The target is a cold-shock domain protein: MAAGTVKWFNAEKGFGFIEQDGGGADVFAHYSNIAAQGFRELLEGQKVNFDIAQGQKGPTAENIVPA

Starting nanobody, numbered sequentially along the chain: QVQLQESGGGLVQAGGSLRLSCAASGNTDSIIINGWYRQAPGKERELVASILFIGGTDYADSVKGRFTISRDNAKNTVYLQMNSLKPEDTAVYYCAALGRRYVTKSAYRADEYDYWGQGTQVTVSS

Structure prediction before any mutation:
Amino acid sequence: MAAGTVKWFNAEKGFGFIEQDGGGADVFAHYSNIAAQGFRELLEGQKVNFDIAQGQKGPTAENIVPA
Amino acid sequence: QVQLQESGGGLVQAGGSLRLSCAASGNTDSIIINGWYRQAPGKERELVASILFIGGTDYADSVKGRFTISRDNAKNTVYLQMNSLKPEDTAVYYCAALGRRYVTKSAYRADEYDYWGQGTQVTVSS
């Protein structure tokens, strides 16, 4: 479980990036990976906890929850 | 560096189908957004369909239900399946790609895509 702050999120297209606490590469965030409670977008500056999945296209956030 | 090459265009009768392919080469691991755009004579280039590397898709209203964008990661190839073609679908179709490093909050505007193919003509006769 990693922590970070939403750097930006485009609600119309459903994706954005999270800046990790303590540094590291920005993490791609898609609305389908936002855990539960009807959230379909993230807000710039929002604190979140998430799991990091490493793939060919770089890190992606999974199980994104408000911190 | 990414190079994109379209194929599959041609002449087809109204109601017919075509499948466009966009093969990518070079540093394709950087690509997170692929798109198909089209430009008819005398018109501005318009988004037809886009796909995120995780599978999320978006379509222009004029093609919803008729066109399907898909991606084969093993072949680094993006497809546009075009069904129920109409004469107004006649255009040059371009594939485009946007890398992880260049994506901004205003992504998906045509002027922000850094990699483009040369285009393939699709002509739909009545």

All structures and outcomes here are computed rather than measured, and real binding may differ.

Against the reference, initially the starting nanobody, p.Thr104Asp in CDR3 is predicted to make a poorer binder. Thr104 only grazes the target's Trp8, and the candidate cannot be placed on the target with confidence. A carboxylate is costly to strip of water, which may make it a poor neighbor for that ring.

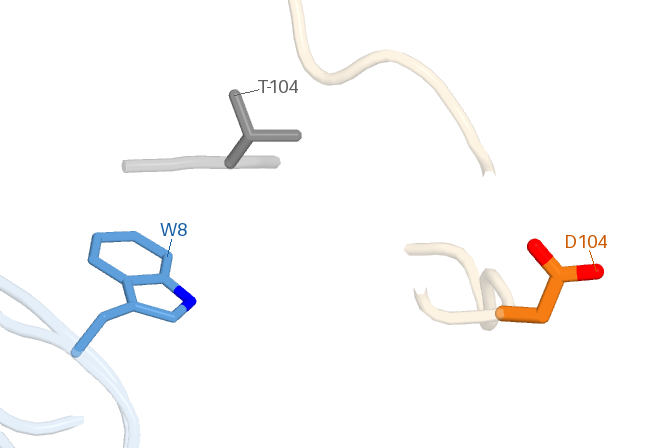
The p.Thr104Asp side chain laid onto the reference pose by target Trp8, with the old side chain gray, the new one orange and target residues blue. Here and below, any dashes link polar atoms that lie close in one sampled model; the discussion ignores those that don't recur across predictions.

With p.Thr28Ile in CDR1 and p.Ile54Tyr in CDR2, the predicted hold on the target is far looser. In the reference, Thr28 makes a backbone hydrogen bond to target Lys57, and Ile54 rests against target Phe28 and His30. No reliable pose emerges, and this candidate alone cannot separate the two mutations.

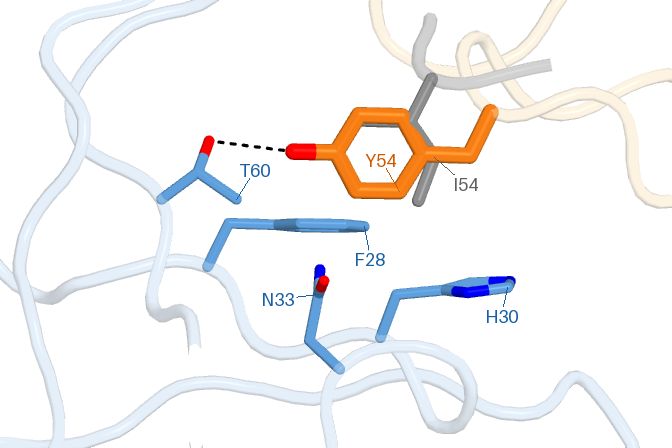
The p.Ile54Tyr site with target Phe28, His30, Asn33 and Thr60.

Combining p.Thr28Ile and p.Ile54Tyr with p.Tyr102Arg in CDR3 is likely very detrimental to binding relative to the reference. Binder Tyr102 has no lasting contact with the target. Putting a positive charge there does not rescue the other two mutations, and the binder's placement stays uncertain.

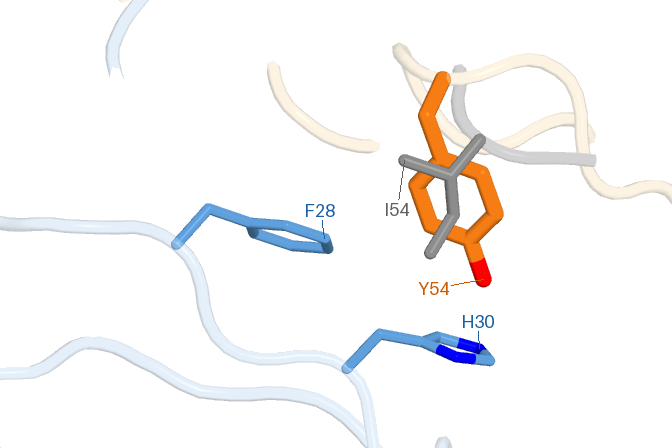
The p.Ile54Tyr site with target Phe28 and His30.

If the binder undergoes p.Ile54Tyr alone, the complex is expected to form much less readily. Swapping the branched aliphatic side chain on target Phe28 and His30 for a longer aromatic one is therefore enough for a large loss in this background. Without a trustworthy pose, the contacts do not show why.

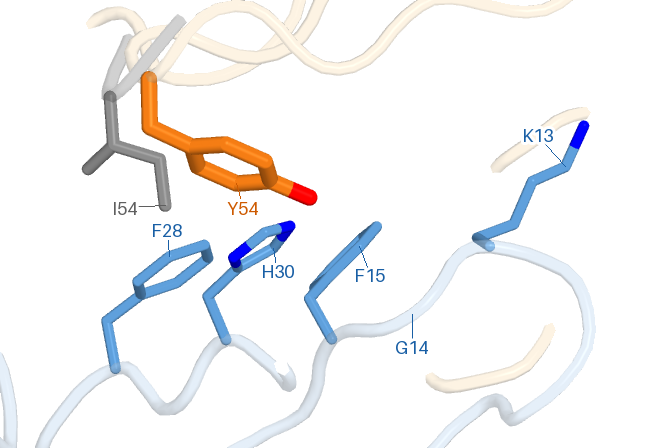
The p.Ile54Tyr mutation among target Lys13, Phe15, Phe28 and His30.

Should p.Ile54Val, p.Arg100Tyr and p.Tyr102Lys be made, recognition of the target is predicted to deteriorate sharply. Arg100 in CDR3 lies against target Phe17, Gly58 and Pro59 and hydrogen-bonds to the target backbone at Asp26, Lys57 and Pro59. Tyrosine probably cannot reproduce that network, but the candidate has no dependable pose and the other mutations may contribute.

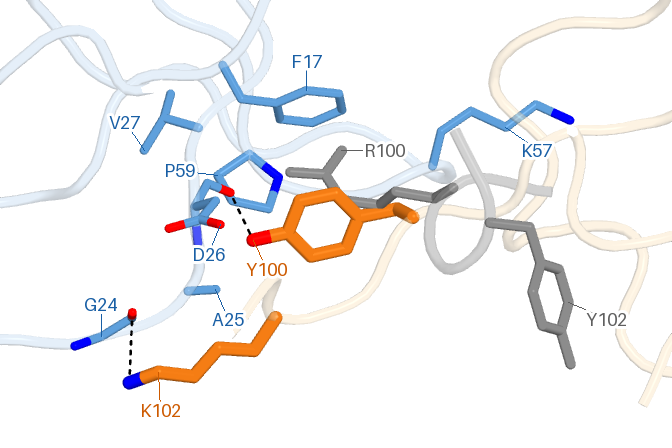
The p.Arg100Tyr and p.Tyr102Lys sites with target Phe17, Asp26, Lys57 and Pro59.

By itself, p.Arg100Lys is computed to be highly unfavorable for binding, leaving no well-defined complex. Lysine keeps the positive charge but replaces the flat guanidinium group with a single amine. Charge alone thus seems insufficient: the site probably needs arginine's reach and spread of hydrogen-bond donors.

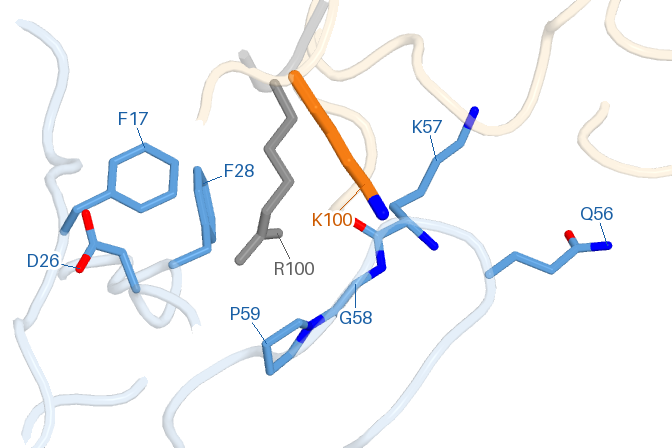
The p.Arg100Lys mutation on the reference pose, with target Phe17, Asp26, Lys57 and Pro59.

Against the reference, p.Ile54Gly, p.Lys105Thr and p.Tyr108Ser are predicted to leave a much poorer binder. In CDR3, Lys105 leans on target Trp8 and makes a backbone hydrogen bond to target Asn10, while Tyr108 covers target Lys13 and Phe15. All three replacements are smaller, so lost packing is plausible, though no reliable pose confirms it.

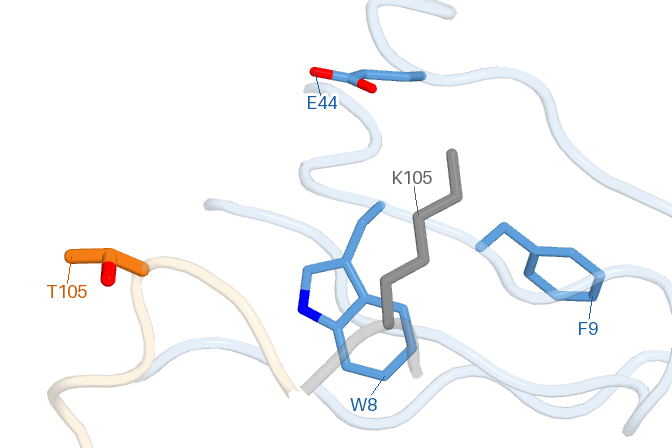
The p.Lys105Thr mutation on the reference pose, with target Trp8, Phe9 and Glu44.

Judged against the reference, the p.Phe53Trp candidate's modelled hold is looser. Phe53 in CDR2 sits against target Phe28 and Lys57. Tryptophan remains aromatic, but its larger double ring may fit this spot less well. The new complex is too uncertain to read contacts from.

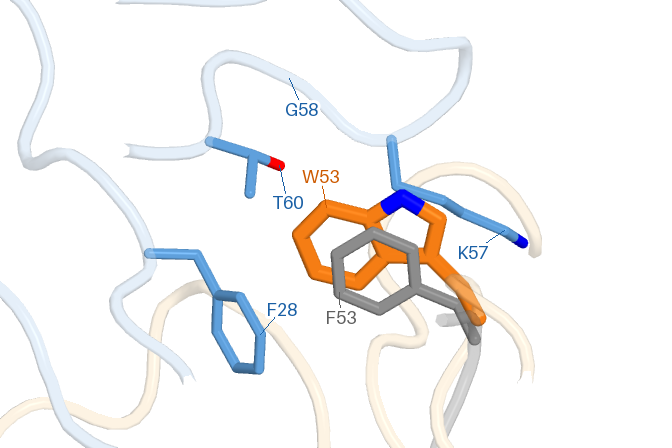
The p.Phe53Trp site with target Phe28, Lys57, Gly58 and Thr60.

Together, p.Ile32Val, p.Ile33Asn and p.Leu52Met are expected to be very detrimental to binding. In the reference, Ile32 of CDR1 touches target Phe28, while the binder's Ile33 and Leu52 meet target Phe15. Shortening one side chain, making another polar and giving the third more flexibility may spoil this hydrophobic cover. No convincing pose results, and no single mutation can be blamed.

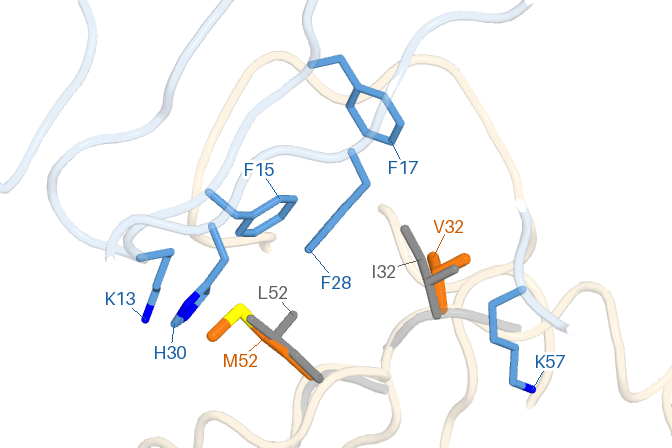
The p.Ile32Val and p.Leu52Met mutations on the reference pose, with target Phe15, Phe17 and Phe28.

If the binder takes p.Gly56Asp, p.Ser106Tyr and p.Glu112Ala, the complex is predicted to form more readily. Gly56 in CDR2 has no stable contact, whereas Asp56 lies against target His30 and hydrogen-bonds to it, a natural pairing of carboxylate and imidazole. CDR3 positions 106 and 112 make no steady contact before or after.

Elsewhere, binder Asp29 gains a hydrogen bond to target Gln56, and binder Leu52 takes over from Ile32 against target Phe28. Asp56 offers the most direct explanation but is not tested alone. All three mutations carry forward into the new reference.

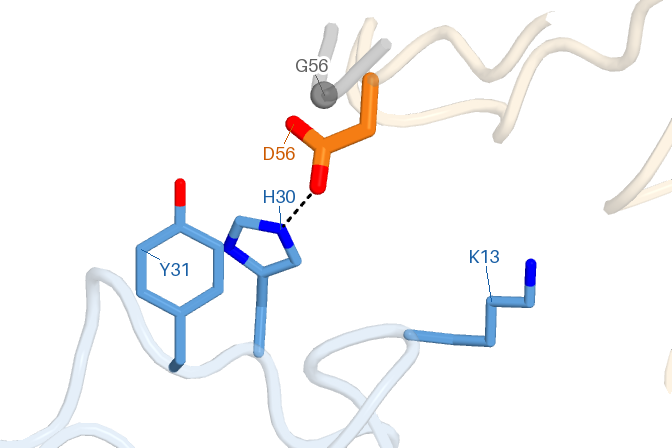
The p.Gly56Asp site with target Lys13, His30 and Tyr31.

Should p.Phe53Ile and p.Tyr108Phe be made, recognition is expected to deteriorate greatly. The first removes the ring that meets target Phe28 and Lys57, and the second takes the hydroxyl from the ring beside target Lys13. Either could matter, and the binder's position is no longer well defined.

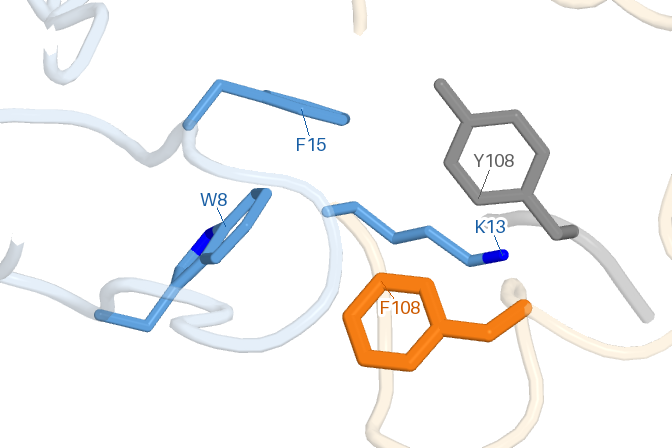
The p.Tyr108Phe mutation on the reference pose, with target Trp8, Lys13 and Phe15.

The pair p.Asp29Ser and p.Asp58Val is predicted to be strongly unfavorable for binding. Asp29 in CDR1 touches and hydrogen-bonds to target Gln56, and Asp58 in CDR2 forms a salt bridge with target Lys13. Valine cannot keep that bridge and serine may fall short of the glutamine, though no credible pose is available to check.

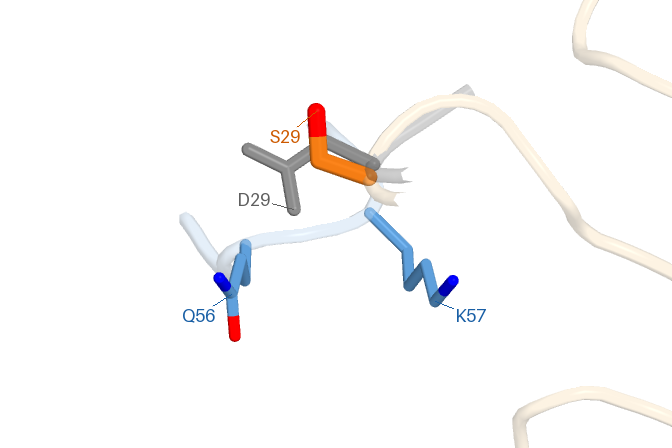
The p.Asp29Ser mutation on the reference pose, with target Gln56 and Lys57.

Against the reference, p.Ile33Leu with p.Ile54Glu is predicted to give a poorer binder. Binder Leu33 loses the contact that isoleucine makes with target Phe15. Binder Glu54 still rests on target Phe28 and His30, but brings a charge to a largely aromatic surface. The loss could reflect either change.

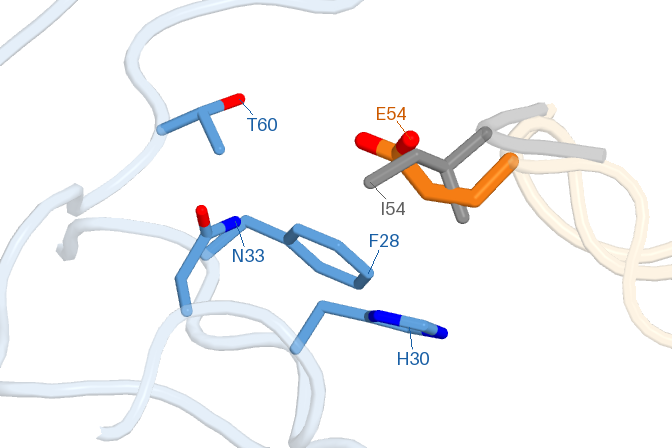
The p.Ile54Glu site with target Phe28, His30, Asn33 and Thr60.

With p.Thr28Val, p.Ile54Trp and p.Arg100His, the computed hold is far looser than the reference's, and the pose is unresolved. Histidine is probably too short to span the target backbone groups that Arg100 reaches. Any effects of valine near target Lys57, or tryptophan near target Phe28 and His30, cannot be separated from that.

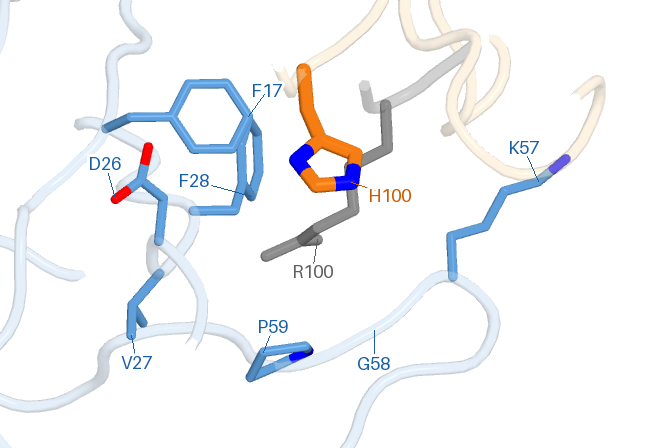
The p.Arg100His site with target Phe17, Asp26, Lys57 and Pro59.

Relative to the reference, p.Ile54Tyr with p.Ala107Val is expected to benefit binding. Tyr54 keeps isoleucine's contacts with target Phe28 and His30, extends to target Thr60 and hydrogen-bonds to target Asn33, as suits a ring with a polar tip. In CDR3, Val107 reaches target Phe15, whereas alanine has no steady contact.

Since p.Ile54Tyr alone fares much worse in the starting nanobody, its effect appears to depend on context, perhaps on Val107 or the nearby Asp56. Both mutations join the reference.

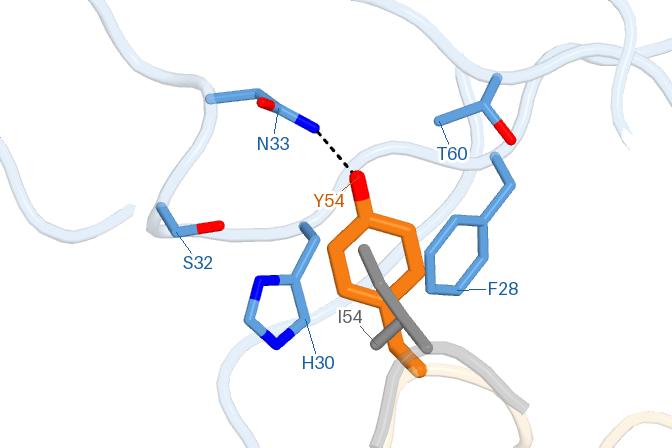
The p.Ile54Tyr site with target Phe28, His30, Ser32, Asn33 and Thr60.

If the binder undergoes p.Tyr108Gln, the complex is predicted to form far less readily. In this reference, Tyr108 lies along target Lys13. An aromatic ring offers lysine a broad face that glutamine lacks, which may explain the loss, although the candidate cannot be positioned reliably.

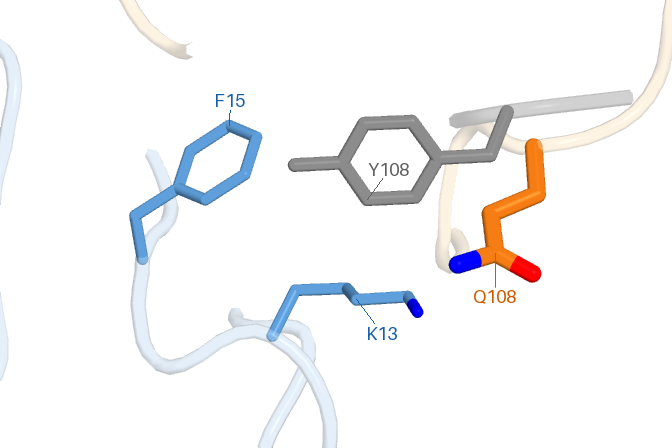
The p.Tyr108Gln mutation on the reference pose, with target Lys13 and Phe15.

Should p.Leu52Tyr, p.Arg100Tyr and p.Lys105Tyr be made, modelled recognition deteriorates steeply, with no clear pose. Binder Leu52 spans target Phe15 and Phe28. Binder Lys105 by now forms a salt bridge with target Glu44, besides contacting target Trp8 and Asn10. Losing that charge pair, crowding the phenylalanines and breaking the Arg100 network may all contribute.

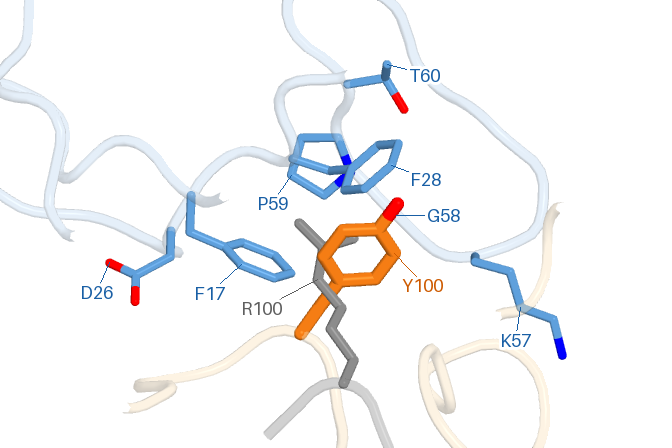
The p.Arg100Tyr site with target Phe17, Asp26, Lys57 and Pro59.

The combination of p.Leu52Met, p.Arg100Asp and p.Thr104Ile is predicted to be very unfavorable for binding. Aspartate puts a short, negative side chain where arginine presumably donates hydrogen bonds to the target's backbone carbonyls. That is a plausible cause, but the pose is uncertain, and the binder also changes beside target Phe15, Phe28 and Trp8.

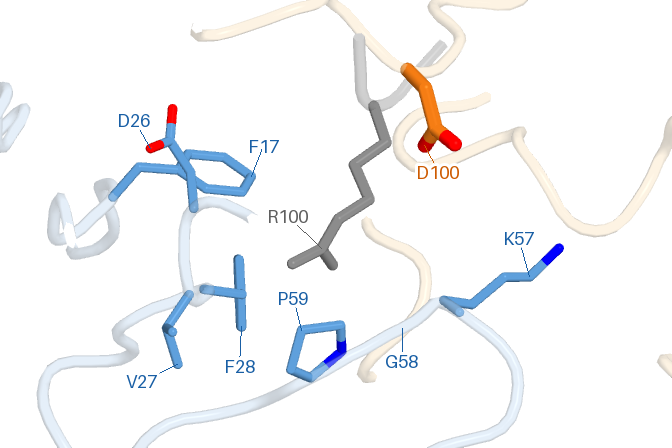
The p.Arg100Asp mutation on the reference pose, with target Phe17, Asp26, Lys57 and Pro59.

Against the reference, p.Asp114Gln in CDR3 is predicted to make a better binder. It removes a negative charge, but neither side chain has a lasting contact with the target, so the contacts do not explain the gain. The mutation is kept.

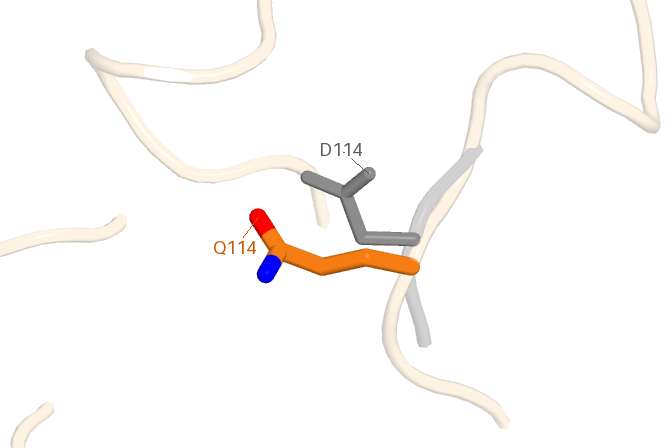
The p.Asp114Gln site, with no target residue near enough to draw.

The best design overall carries p.Ile54Tyr, p.Gly56Asp, p.Ser106Tyr, p.Ala107Val, p.Glu112Ala and p.Asp114Gln. It is predicted to be a far better binder than the starting nanobody, with moderate confidence in the modelled interface.

Final sequence: QVQLQESGGGLVQAGGSLRLSCAASGNTDSIIINGWYRQAPGKERELVASILFYGDTDYADSVKGRFTISRDNAKNTVYLQMNSLKPEDTAVYYCAALGRRYVTKYVYRADAYQYWGQGTQVTVSS

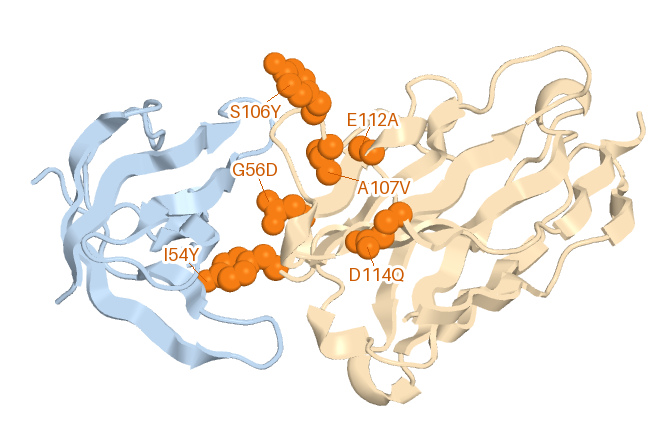
The whole final complex, with the target pale blue, the binder pale orange and side chains that differ from the start as orange spheres.

The predictions favor a binder that covers the target's exposed aromatic residues with hydrophobic side chains. In the final model, binder Val103 meets target Trp8, Phe15 and Phe17, binder Ile32 meets target Phe17, and binder Leu52 and Phe53 share target Phe28. The contacts of binder Ile33 and Val107 with target Phe15 do not persist there, while that of Leu52 does. Arginine is favored at binder position 100, where it hydrogen-bonds to the target backbone. Every candidate replacing it fares far worse, even with lysine.

Around this core, the predictions favor matched polar partners: binder Asp56 with target His30, binder Asp58 and the Tyr108 ring with target Lys13, and binder Lys105 with target Glu44. Binder Thr28 and Ile31 add backbone hydrogen bonds to target Lys57. Tyrosine at binder position 54 offers both packing and a hydrogen bond, but is favored only alongside other mutations.

Single mutations argue against tryptophan at binder position 53, aspartate at 104 and glutamine at 108, and combined ones caution against shrinking the packing side chains or removing the salt bridges. Each predicted gain includes a mutation at a position that previously had no steady contact with the target.